# Sequence variants of a minibinder against Pcc1

The target is transcription factor Pcc1 from leotiomyceta.

Target sequence: MAATQPSATEFPCTLTISLPLPSHRLASSALRALEVDAELSPHVRRSFALKNPSPEDQDKGGDEGKTVLETTYKATTNRMLRVAVNGFMESLGVVLGVMEELDVNVLKESNE

Starting binder sequence: GERRRLRENVRAFMRFMRAGPSDPEAFAAYHELVGTVRPEGVSPDDDEDARALYRDLGLLPPAQ

Modelled complex:
């Protein structure tokens, strides 16, 4: 460990997933949905970011080009990372499935 | 367009989650459409959980 970190707060097992989505609105919606359902162990840290598909465009004004949902997991062990990532993938599948249905079939029910 | 690519991405993702990396069609579609997975602090040689994680994410070929 190169950092001067206190004991058991090391999170060396890291993984980043970048998911391109069709618009900033959909990417932001997915982020908000995933944020609400977070159940994090003290062995796992998670962060979300919305990114432009091109690194050269990251400094552009406005958020309309930020269509990539970037999720980073950090965990104390590979087992904890695997558990966290698998849970994320299940949640992501649910969120994306709902977004696909609403976007394709026109909303039949009112939002609340 | 982007909308079609997203639908393909979502379908590939959902199929991969259901079938796992053992389905060659789902494996190929997942890699082509989901974008980037960067295991920056995990190697498949670390232990069995790391190797399993790589397989779960489609970063290794299917077993067999």

All structures and binding outcomes here are computed rather than measured, and they may be mistaken.

## 1. V34D+R38Y+A50Y

For the V34D+R38Y+A50Y variant, we expect much weaker binding than for the starting binder, which remains the working design. Before the edits, binder R38 pairs its backbone with target T16 and forms a salt bridge with target E70, A50 rests against target N78, and V34 grazes target S18 to P20. The variant cannot be placed reliably on the target. Losing the salt bridge or crowding N78 could contribute, but the edits are not separated.

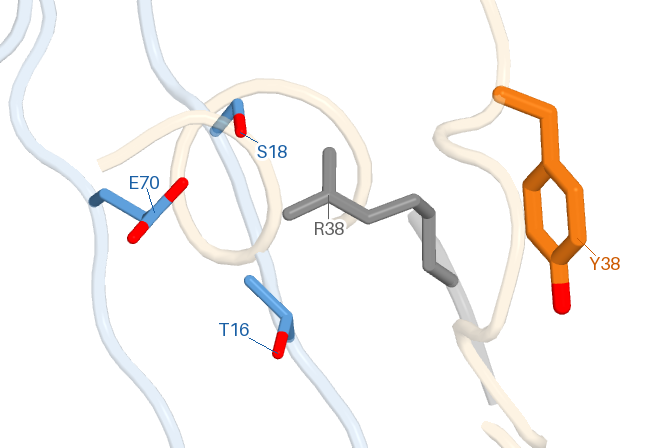
R38Y near target T16, S18 and E70, with the variant overlaid on the earlier pose, the old side chain gray, the new one orange and target residues blue. In every panel, a dashed line is a polar contact in that particular model; only those that persist from model to model count as bonds in the text.

## 2. G35N+P39D+D46S

Against the working design, G35N+P39D+D46S likely loses heavily on binding and is set aside. Binder G35 and P39 flank the strand that pairs with the target, and D46 hydrogen-bonds to target N78. No dependable binding arrangement emerges afterward. Glycine and proline have unusual backbone preferences, so replacing both may disturb the strand, although D46S could matter too.

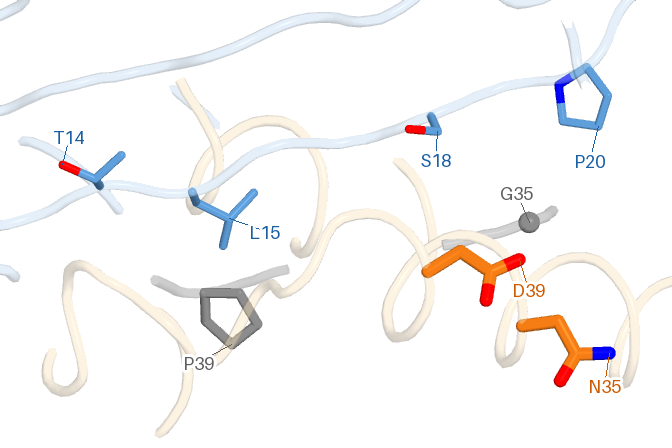
G35N and P39D near target T14, L15, S18 and P20, with the variant overlaid on the earlier pose.

## 3. N9M+F13W+D49G

N9M+F13W+D49G is likely detrimental to binding relative to the working design and is not kept. Originally, binder N9 brushes target P20, F13 lies against target M89, L92, G93 and L96, and D49 forms a salt bridge with target R79. The variant's placement is uncertain. Glycine removes a charge and may loosen the binder's third helix, while tryptophan needs more room, but no single edit can be blamed.

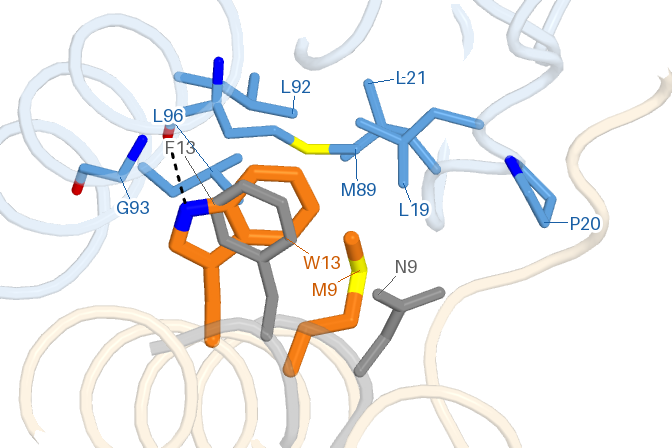
F13W and N9M with target L19, P20, L21, M89, L92, G93 and L96.

## 4. G35I

With G35I, we expect binding on par with the working design, which stays unchanged. The glycine in this binder loop only skims target S18 and P20, whereas isoleucine packs against target L19. Binder E2 and D49 gain salt bridges to target R25 and R82, but binder V37 loses contact with target I17. These changes may offset one another.

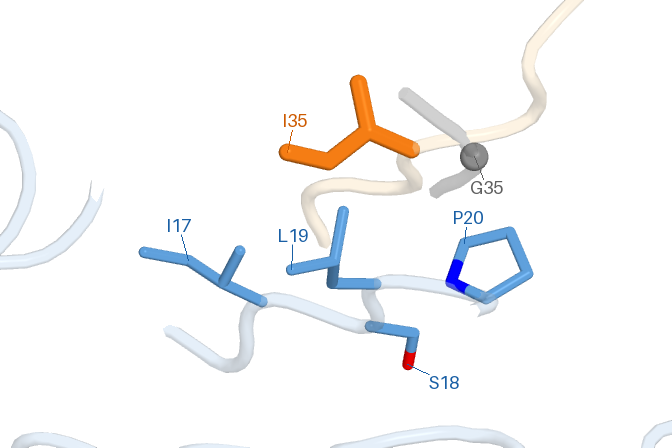
G35I beside target I17, S18, L19 and P20.

## 5. E40Q

E40Q likely ties with the working design on binding and is not adopted. Both residues make a backbone hydrogen bond from this binder loop to target T14, and glutamine adds packing there. A backbone bond needs no particular side chain, which may explain why the negative charge seems dispensable.

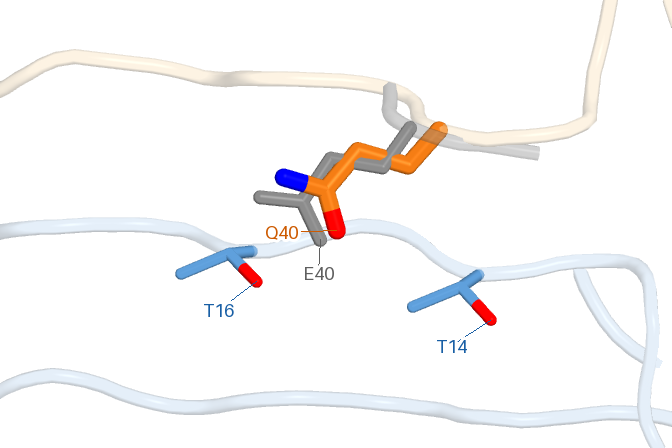
E40Q beside target T14 and T16.

## 6. F13T

F13T is likely neutral for binding, and the working design stands. Phenylalanine in the binder's first helix covers target M89, L92, G93 and L96, while threonine makes no consistent contact. Binder G41 gains a hydrogen bond to target T14, and binder V42 shifts from target C13 to L81. The contacts do not clearly explain why losing the ring is tolerated.

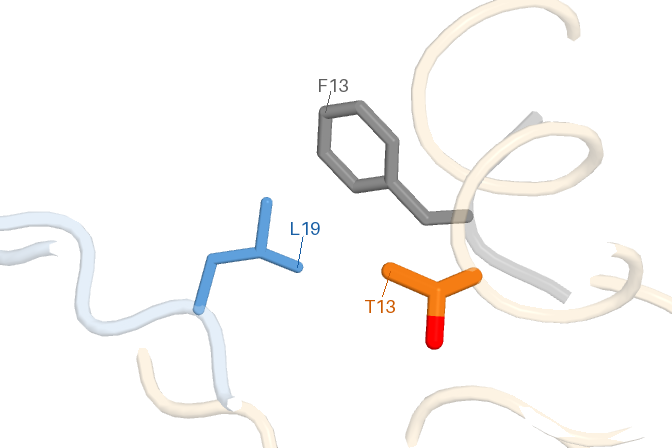
F13T near target L19, with the old binder overlaid on the new pose.

## 7. N9D+G35V+A52Q

For N9D+G35V+A52Q, predicted binding is about equal to the working design's, and none of the edits is kept. Binder position 9 loses its faint contact with target P20, V35 only brushes target I17 to P20, and Q52 rests on target R82 as alanine does. Binder V34 gains packing on target P20 and D49 a salt bridge to target R82, without evident benefit.

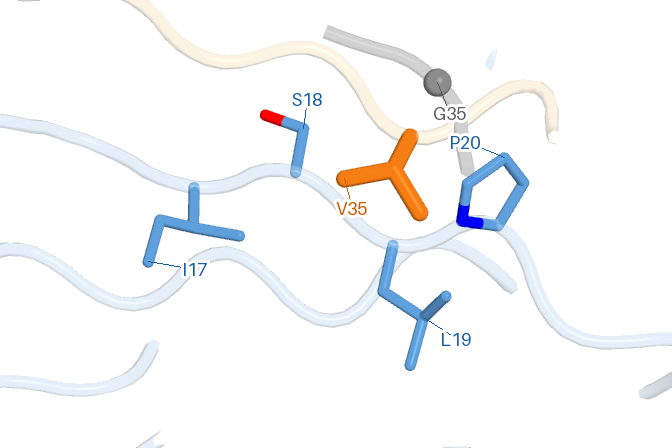
G35V beside target I17, S18, L19 and P20.

## 8. L6M+R38E+A50D

Against the working design, L6M+R38E+A50D likely loses on binding by a wide margin and is dropped. Beforehand, binder L6 contacts target P22 and L26, R38 pairs with target E70, and A50 sits against target N78. The variant has no reliable modelled position. Glutamate at 38 would plausibly repel E70. As in variant 1, however, positions 38 and 50 change together, so their effects cannot be told apart.

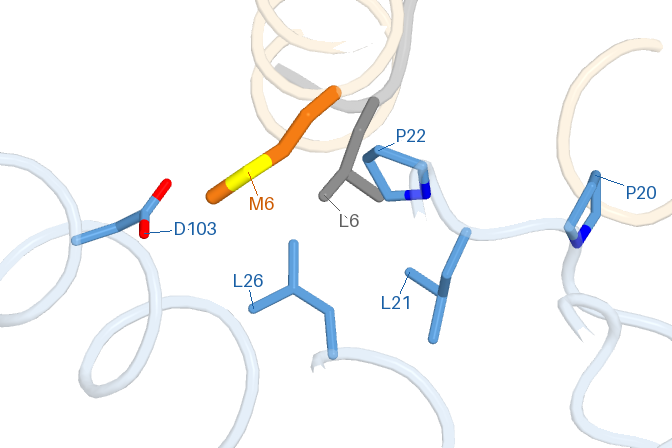
L6M with target P20, L21, P22, L26 and D103.

## 9. V34S

Relative to the working design, V34S is likely neutral for binding and is not carried forward. Valine in the binder's second helix lightly touches target S18, L19 and P20, and serine retains only a glancing contact with P20. The position appears peripheral enough to accept a small polar residue.

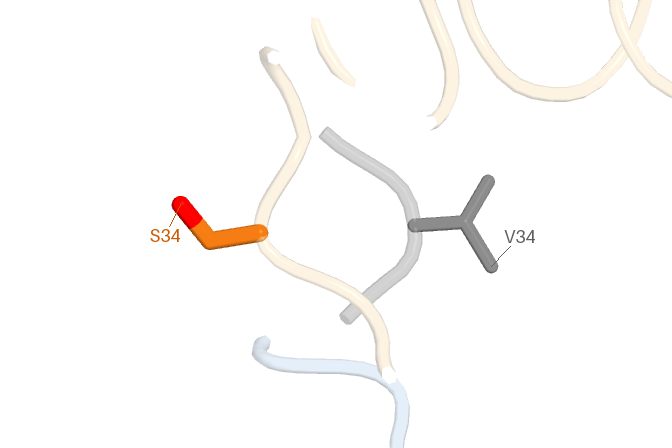
V34S, with the old binder overlaid on the new pose and no target residue close enough to draw.

## 10. Y30F+V37L

For Y30F+V37L, we expect stronger binding than for the working design, and both edits are carried forward. Binder Y30 scarcely reaches target M89, whereas F30 packs against it, a nonpolar contact that suits a ring without a hydroxyl. Binder L37 keeps valine's contacts with target L15 and I17.

Elsewhere, binder E2, R5 and L33 gain contacts with target R25, P22 and L19, respectively. Losses include binder R38's salt bridge to target E70 and G41's backbone bond to target T14. Neither edit can be credited alone.

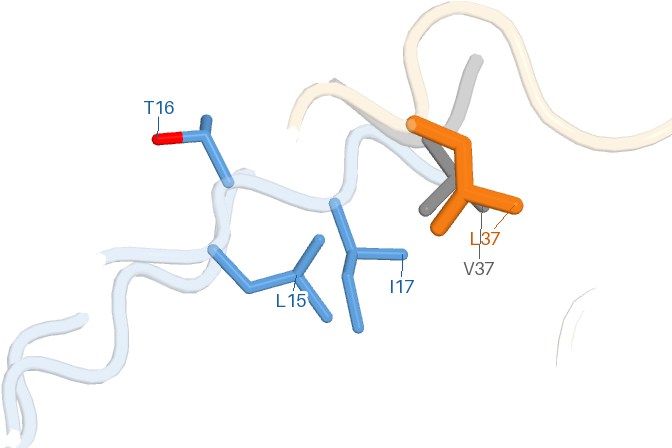
V37L beside target L15, T16 and I17.

## 11. N9M

N9M likely wins on binding against the working design and becomes part of it. Binder N9, which by now hydrogen-bonds to the backbone of target P20, gives way to a methionine lying against target L19, L21 and P22. Covering this nonpolar stretch appears to be worth more than the hydrogen bond. The result suggests that the other edits cause the loss in variant 3, although the background differs.

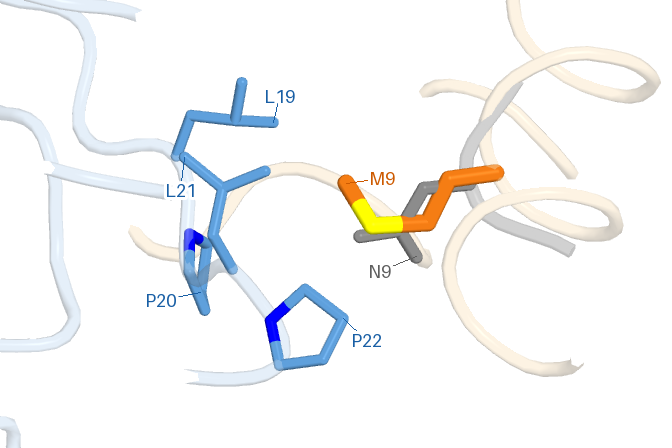
N9M beside target L19, P20, L21 and P22.

## 12. G35I

G35I is likely detrimental to binding in the current working design and is left out. Binder G35 now makes a backbone hydrogen bond with target S18, which isoleucine exchanges for packing on target I17 and L19. Binder D49 also loses its salt bridge to target R82. In variant 4, glycine has no such bond to give up, which may explain the different outcome.

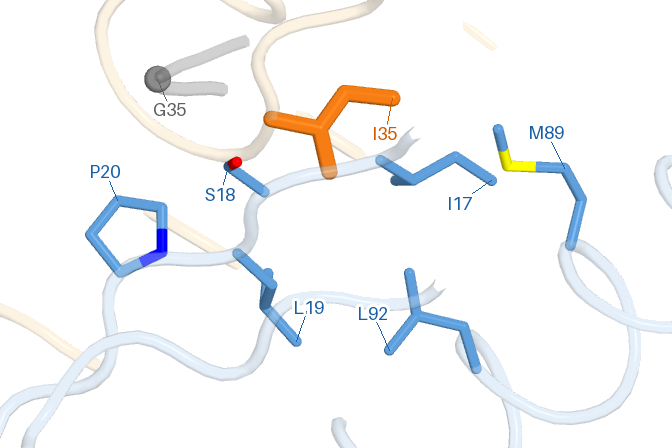
G35I with target I17 to P20, M89 and L92, with the old binder overlaid on the new pose.

## 13. G35I+L37V

With G35I+L37V, we expect binding to match the working design, which is retained. Binder I35 again gives up the bond to target S18, this time contacting target I17 and M89. Binder V37 keeps target L15 but releases I17, and binder E40 and G41 gain hydrogen bonds to target T16 and T14. Comparison with variant 12 suggests that the smaller valine leaves isoleucine more room near I17.

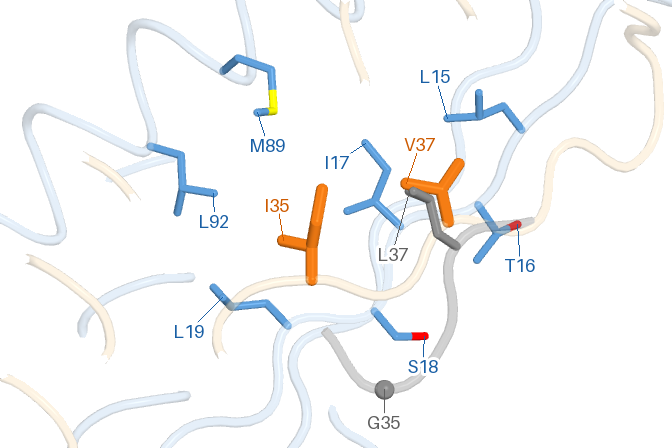
G35I and L37V with target L15 to L19, M89 and L92, with the old binder overlaid on the new pose.

## 14. L53Q

Against the working design, L53Q likely loses severely on binding, so leucine stays. L53 projects from the binder's third helix onto target L81, R82 and V85. With glutamine, no trustworthy complex is predicted. This single edit points to L53 as a hydrophobic anchor, probably because a polar amide is costly to bury against leucine and valine.

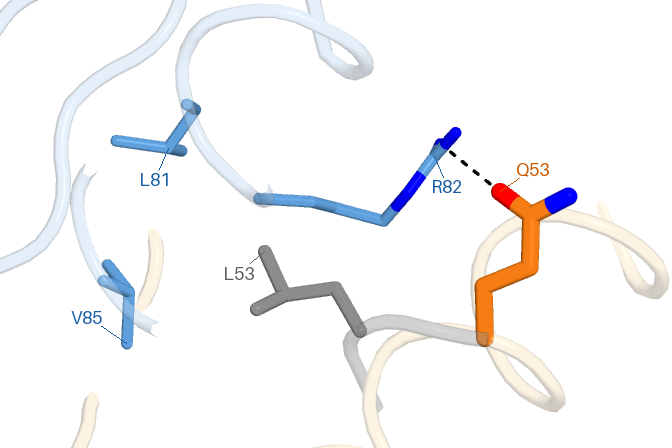
L53Q beside target L81, R82 and V85.

## 15. M14R+G35I

M14R+G35I is likely neutral for binding relative to the working design and is not adopted. Binder M14 rests on target G93, while arginine only grazes target G97 and E100. Here binder I35 keeps the backbone bond to target S18 and meets a different set of target residues, P20, P53 and V68. That arrangement may avoid the cost seen in variant 12, even with L37 present.

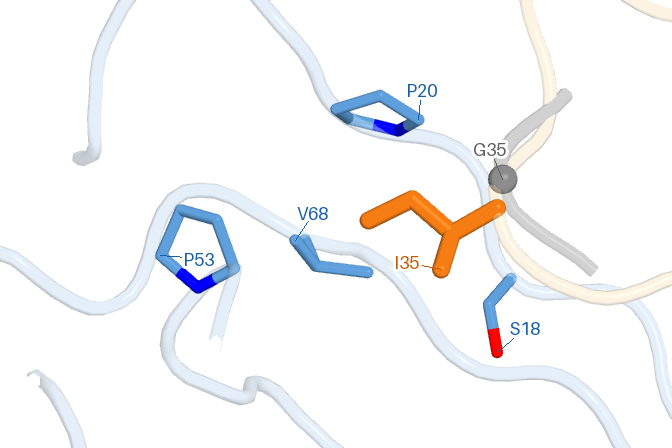
G35I with target S18, P20, P53 and V68.

## 16. F13K+E40R

For F13K+E40R, we expect weaker binding, and the working design is unchanged. Binder K13 keeps phenylalanine's contacts with target M89, L92 and G93, reaches L96 and hydrogen-bonds to the M89 backbone. Binder R40 preserves the backbone bond to target T14. Since threonine at 13 is tolerated earlier, burying a charge is a more plausible cost than losing the ring, though E40R may contribute.

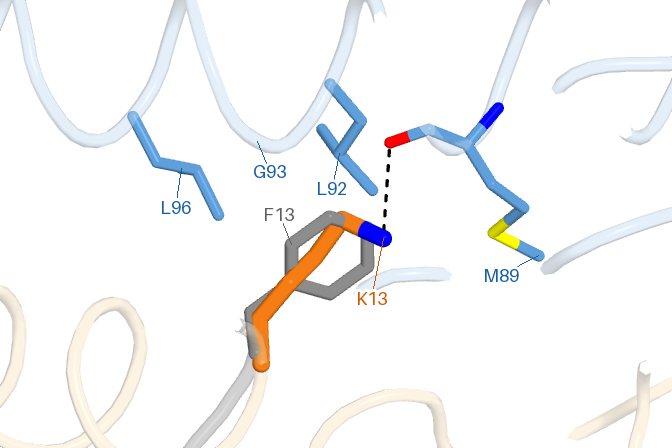
F13K against target M89, L92, G93 and L96.

## 17. M9R+E40D

M9R+E40D likely loses to the working design on binding and is discarded. Binder R9 replaces methionine's packing on target L19, L21 and P22 with a hydrogen bond to the P20 backbone, much like the earlier asparagine. Binder D40 keeps the backbone bond to target T14. The result fits a preference for nonpolar packing at position 9, although E40D is not tested alone.

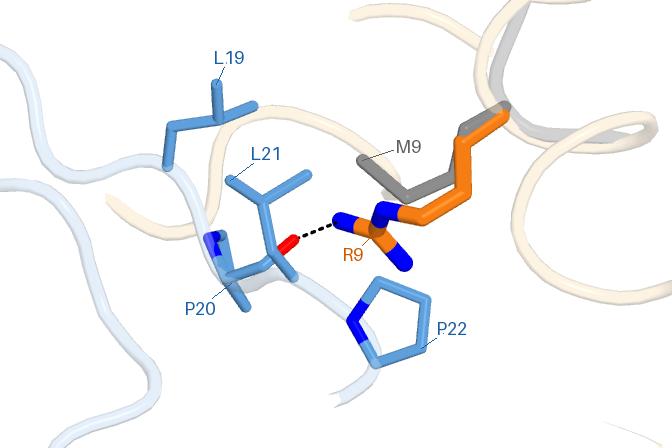
M9R beside target L19, P20, L21 and P22.

## 18. F27V+G35I+L37V

F27V+G35I+L37V is likely highly beneficial for binding relative to the working design, and all three edits are carried forward. Binder I35 trades glycine's bond to target S18 for packing on target I17, L19 and M89, while V37 keeps target L15 and releases I17. Binder R38 regains its salt bridge to target E70, and G41 hydrogen-bonds to target T14.

Only F27V separates this variant from variant 13, so it makes the difference in this combination. Yet neither residue at binder position 27 steadily touches the target. The effect is presumably indirect, perhaps through the packing of the binder's second helix.

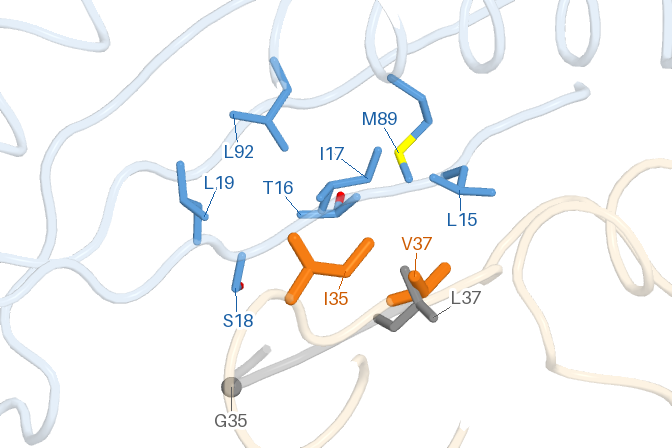
G35I and L37V with target L15 to L19, M89 and L92, with the old binder overlaid on the new pose.

## 19. E2R+F30P+D56A

For E2R+F30P+D56A, we expect far weaker binding than for the working design, and the edits are rejected. Binder R2 touches target S23 but lacks glutamate's salt bridge to target R25. Binder P30 loses the contact with target M89, and A56 gives up both a salt bridge to target R82 and a hydrogen bond to target N86. Proline may also distort the second helix, but any of the three edits could contribute.

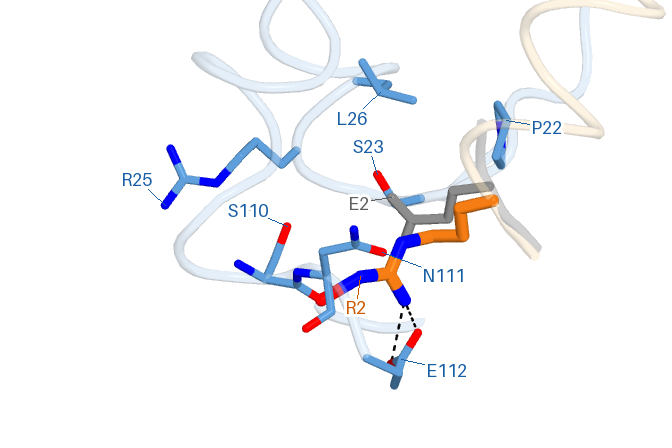
E2R with target P22, S23, R25, L26 and S110 to E112.

## Final design and target preferences

The best design overall is variant 18, which carries N9M+F27V+Y30F+G35I relative to the start, with position 37 back at valine. Its predicted binding is far stronger than the starting binder's, and its interface is modelled with confidence.

Final binder sequence: GERRRLREMVRAFMRFMRAGPSDPEAVAAFHELVITVRPEGVSPDDDEDARALYRDLGLLPPAQ

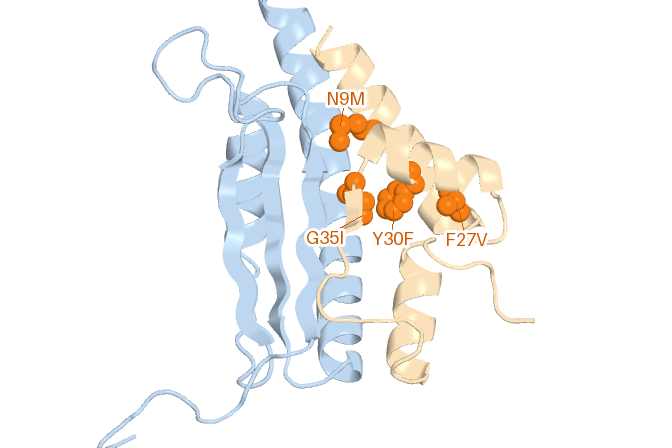
The final complex, with the target pale blue, the binder pale orange and side chains that differ from the start as orange spheres.

The predictions favor hydrophobic side chains on the target's nonpolar surfaces. The clearest cases are binder L53 against target L81 and V85, and binder M9 against target L21 and P22. Binder F30 and I35 both cover target M89, with I35 also reaching I17 and L19. That isoleucine depends on context, appearing in an improved design only alongside valines at binder positions 27 and 37.

Around this core, the models favor backbone pairing from binder T36, R38 and G41 to target S18, T16 and T14. They also retain complementary charges, with binder R38 facing target E70 and binder E2, D49 and D56 facing target R25, R79 and R82, although the evidence for these comes from combined edits. Binder positions 13, 34 and 40 tolerate threonine, serine and glutamine, respectively, in the starting background.

The predictions argue most directly against a polar residue at binder position 53. Less certainly, they disfavor positive charge at 9 or 13, loss of arginine at 38, bulky or charged residues at 50, and proline within the second helix.